A tyrosine on a loop of TsaE, a tRNA threonylcarbamoyladenosine biosynthesis protein from Desulfuromonadales, marked the site for this 86-residue minibinder. Near it lay a pair of leucines, an arginine and an acidic helix. All structures and outcomes here were computed, so each verdict on binding is a prediction from a modelled interface, not a measurement.

The target: MRTWSLTTACAAETRALGETLGALLTEHLIVGLWGDLGTGKTCLTQGLARGLGVPVEEPVTSPSYTLMNHYSGRLELHHFDLYRLAGPEDLVDLGFDEYLQGGGVVVVEWAERAPGIETEGLSIRLAHAGEEERRIDFVAEGRVAEALLARLAATLTTERGGG

The starting binder: MREVIRRVLGNPEQARKLAQQLKVILKIELRESGGKHAAILLANIAILEKGNPTEDQLFDITASTLEHMEPEEAEALRAMLRRRAR

The binder's helix 2 lay across the target's L67 and L94, while helix 5 ran from the target's Y65 toward E58. Each design was built on, and compared with, the best so far, called the reference.

The predicted outcome of L77A, in helix 5, was essentially no change in binding. The binder's L77 had packed against the target's Y65, and alanine made no lasting contact. The binder's H68 moved in on the tyrosine, perhaps compensating.

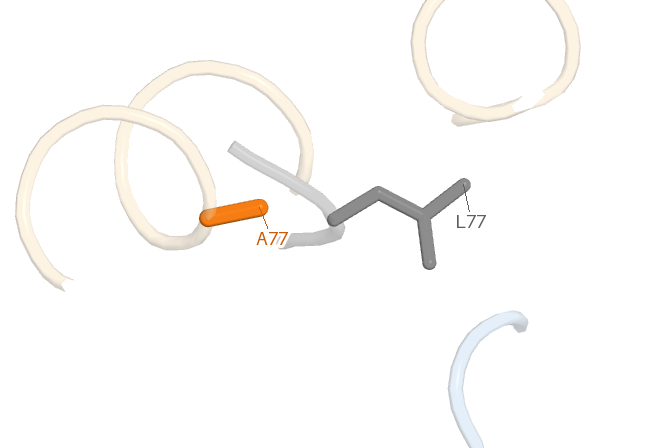
L77A, with the old binder laid onto the new pose and no target residue near enough to draw; close-ups show old side chains in gray, new ones in orange and target residues in blue. In every panel, a dashed line is a polar contact in that particular model; some don't hold up in repeat predictions, and the text doesn't count them.

The variant with V24Y and R83Y was predicted to underperform the reference badly. In helix 2, V24 had nestled against the target's L67, D93 and L94. In helix 5, R83 had formed a salt bridge with the target's E58 and a hydrogen bond to the P59 backbone. The variant could not be placed reliably, so crowding at 24 and lost charge at 83 were only possible explanations.

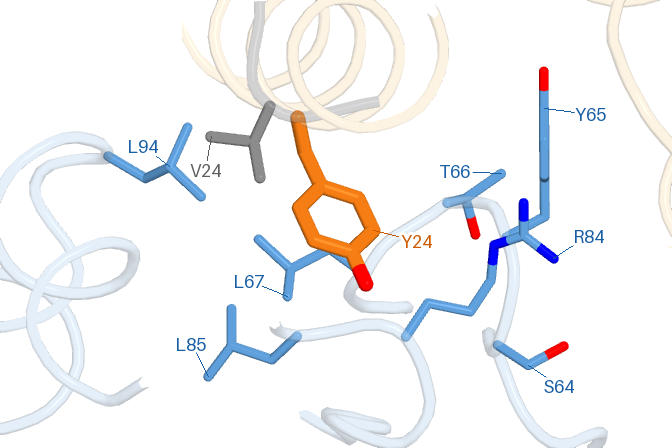
V24Y, with target residues including Y65, L67, R84 and L94.

Once I25T and A76H were made, the modelled interaction was severely undermined. The binder's I25, in helix 2, had rested on the target's Y65, T66 and L67, while A76, in helix 5, only grazed T66. No trustworthy pose emerged. Threonine may have offered too little nonpolar surface, or histidine too much bulk.

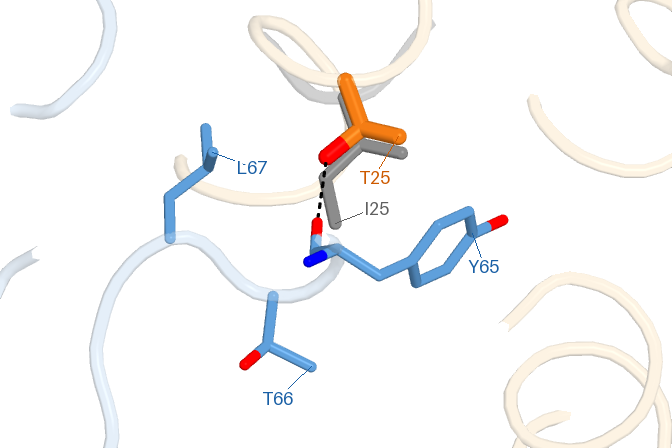
I25T, with the target's Y65, T66 and L67.

With Q57E, in helix 4, predicted binding went up. Neither glutamine nor glutamate kept any contact with the target, so the contacts did not explain the gain. This design became the reference.

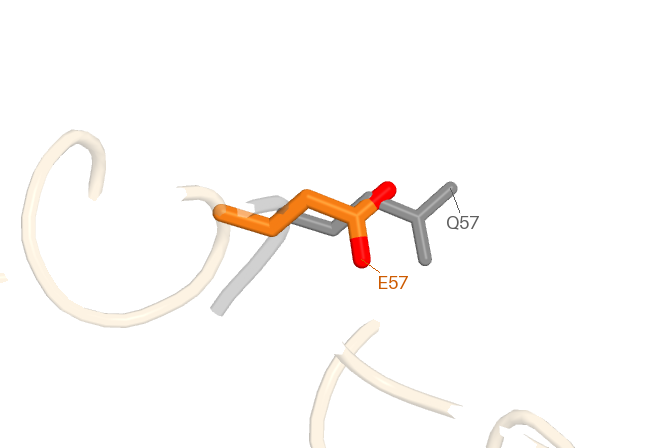
Q57E, with no target residue near enough to draw.

E73R and R86M together left computed binding about where it was. At 73, in helix 5, arginine packed on the target's Y65 as glutamate had, suggesting that the charge there mattered little. Methionine at the binder's tail gave up R86's salt bridge to the target's E58, but the binder's R82 took it over.

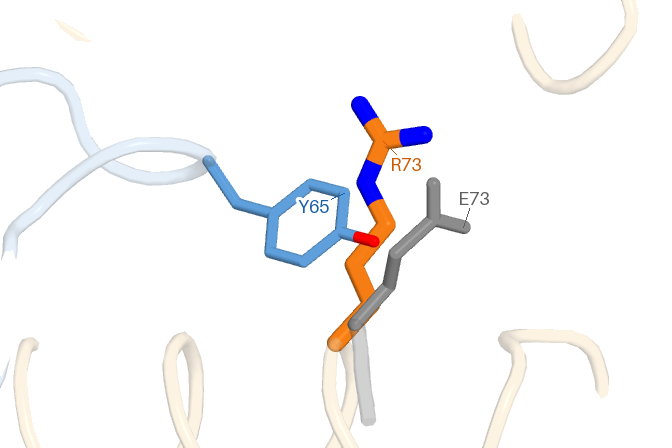
E73R, with the target's Y65.

The variant with M80I and R83H, both in helix 5, fell far short of the reference in predicted binding. Isoleucine still packed on the target's T66. Histidine lay against the target's N69 and H70 but lacked arginine's bonds to E58 and P59. That made the shorter, mostly neutral side chain at 83 the likelier cause, though it was never tested alone.

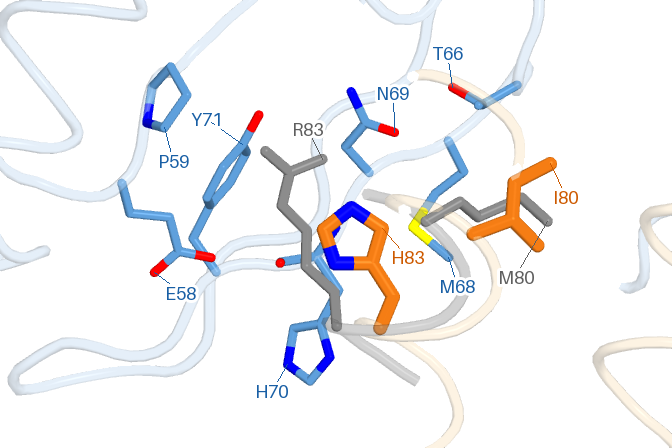
R83H and M80I, with target residues including E58, P59, T66, N69 and H70.

With R86Q alone, the modelled interaction was roughly preserved. The tail lost its salt bridge to the target's E58, and glutamine merely brushed S72. As with methionine earlier, the charge at 86 appeared dispensable. The reference stayed the same.

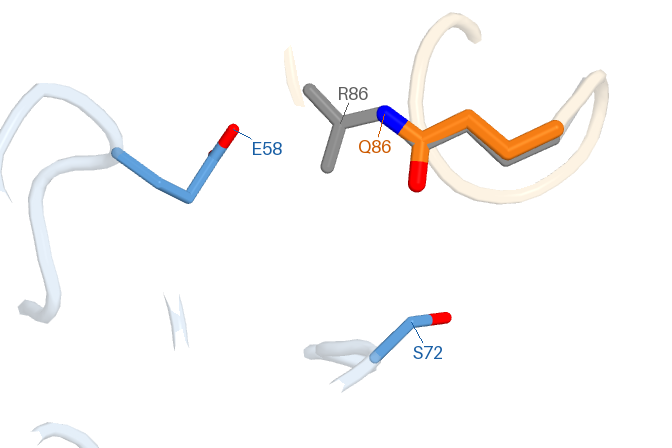
R86Q, with the target's E58 and S72.

When Q20I and V24R went into helix 2, predicted binding dropped sharply. The binder's Q20 had only skimmed the target's acidic helix, whereas V24 had sat against L67 and L94. There was no dependable pose to inspect. Arginine, like tyrosine before it, may have been too large for the valine's space, although both came with a second edit.

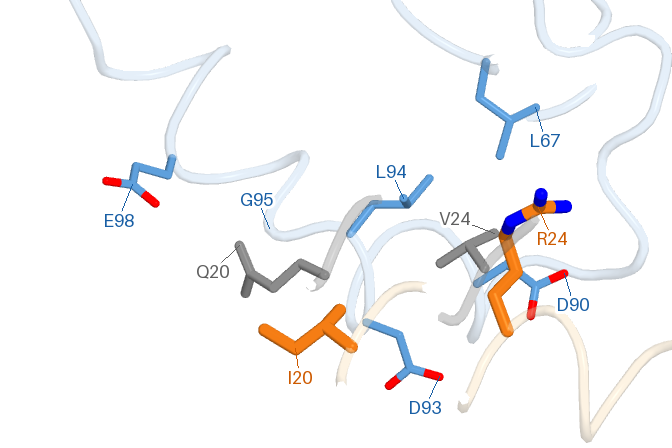
V24R and Q20I, with target residues including L67, D90, D93, L94 and E98.

The outcome of I28V with R86Q was a predicted improvement. In helix 2, the smaller valine kept isoleucine's packing on the target's R84 but let go of L67. At the other end, the binder's R82 replaced R86 as a partner for the target's E58. Since R86Q alone had changed little, the gain probably came from the valine or the combination, perhaps through an easier fit. Both edits entered the reference.

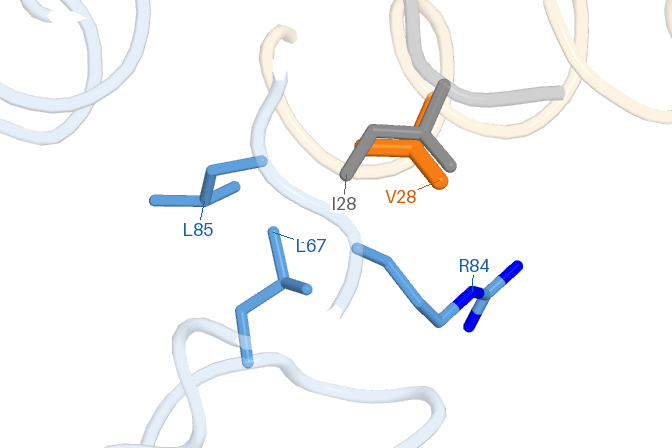
I28V, with the target's L67, R84 and L85.

The A63I variant roughly matched the reference in computed binding. This helix 4 position made no steady target contact with either side chain, and the edit was not kept.

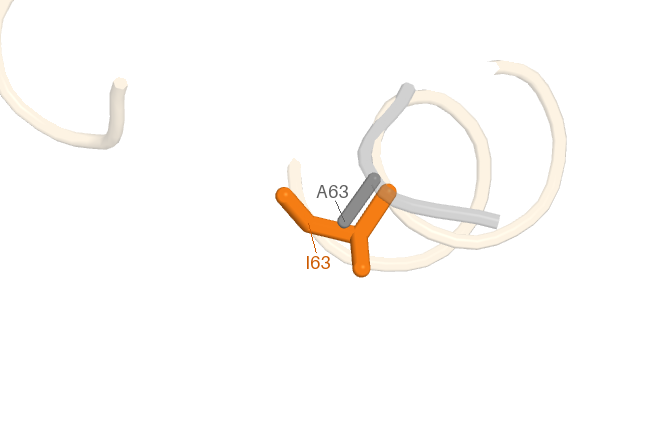
A63I, with no target residue near enough to draw.

Once M80H and R82H were made in helix 5, the predicted interaction was much weaker. Methionine at 80 had packed on the target's T66, while histidine instead lay against M68 and hydrogen-bonded to its backbone. Histidine at 82 lost the salt bridge to the target's E58, and the binder's R83 lost its bond to the P59 backbone. Either edit could have been responsible.

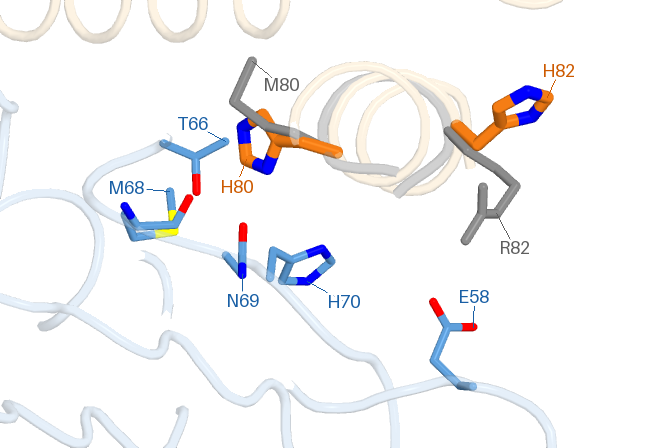
M80H and R82H, with target residues including E58, T66 and M68.

With R31S, in helix 2, modelled binding went down. The arginine had formed a salt bridge with the target's D90, packed on A86 and hydrogen-bonded to the R84 backbone. Serine, short and uncharged, kept none of this. As a lone edit, it gave direct evidence that the arginine contributed.

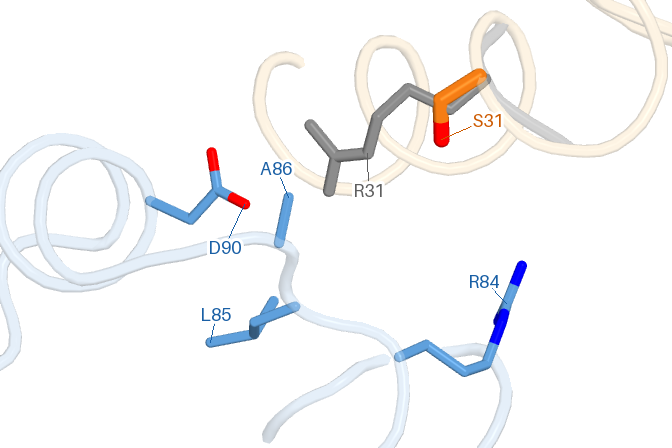
R31S, with the target's R84, L85, A86 and D90.

E29Y and A76T brought no real change in predicted engagement of the target. In helix 2, tyrosine gave up glutamate's hydrogen bond and packing with the target's Y65. In helix 5, threonine packed on the target's T66, which alanine had hardly reached. The binder's K23 also gained a salt bridge to the target's D93 as K27 lost one to D90, so gains and losses may have cancelled.

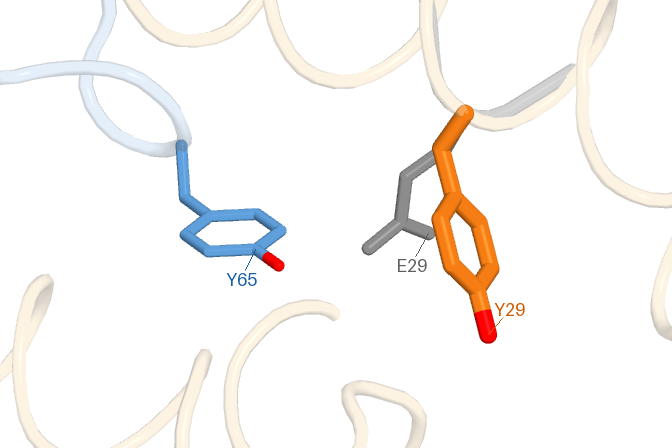
E29Y, with the target's Y65.

The variant with K23L and L77M was predicted to outperform the reference. In helix 2, lysine had made no lasting contact, whereas leucine packed against the target's D93, and the neighbouring V24 gained contact with D90. In helix 5, methionine only grazed the target's T66, as leucine had. Closer packing along the acidic helix was a plausible reason, though neither edit was isolated. Both were carried forward.

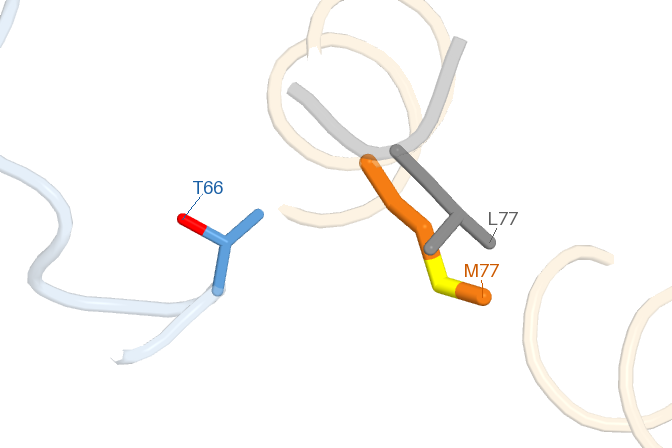
L77M, with the target's T66.

With R16E and K27I in helix 2, the computed interaction was badly undermined. The binder's R16 had paired with the target's E98, and K27 with D93. Both salt bridges vanished, as did the more distant one from the binder's R83 to the target's E58. Removing positive charge and adding a negative one opposite an acidic helix probably explained the loss, though each edit's share was unclear.

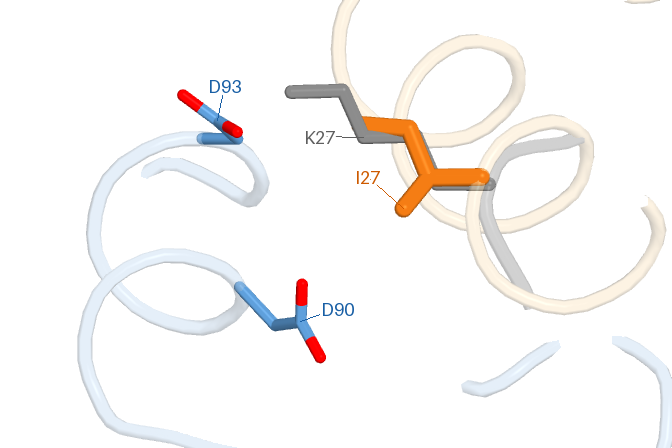
K27I, with the target's D90 and D93.

The best design overall carried K23L, I28V, Q57E, L77M and R86Q. It had a confidently modelled interface and was predicted to bind far better than the start.

Its sequence: MREVIRRVLGNPEQARKLAQQLLVILKVELRESGGKHAAILLANIAILEKGNPTEDELFDITASTLEHMEPEEAEAMRAMLRRRAQ

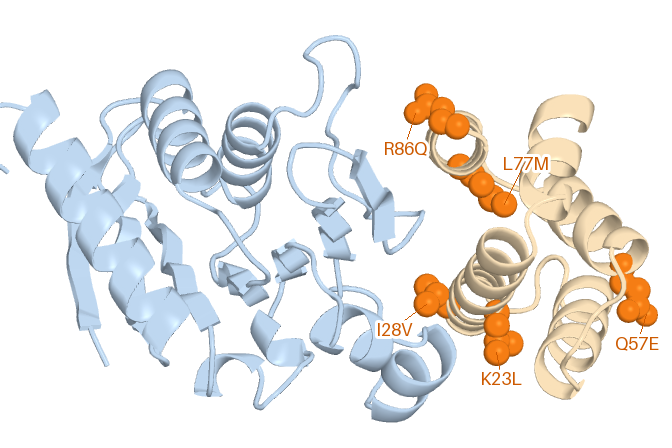
The final complex, with the target in pale blue, the binder in pale orange and the side chains that differ from the start as orange spheres.

The predictions favored a binder with a compact nonpolar centre on helix 2: V24 against the target's L67 and L94, I25 on T66 and L67, V28 on R84, and L23 alongside on D93. Around that centre they favored long, positive side chains, with R16, K27 and R31 facing the target's E98, D93 and D90, and R83 reaching E58. Of those four, only R31 was tested alone. The binder's M80 stayed on the target's T66, and its E32 paired with the target's R84, though E32 was never varied.

Binder positions 29, 73 and 77, near the prominent Y65, tolerated change, as did the tail at 86. The things to avoid, judging mostly from paired edits, were bulk at 24, a small polar residue at 25, histidine at 76, 80, 82 or 83, and stripping away the positive charges that met the target's acidic residues.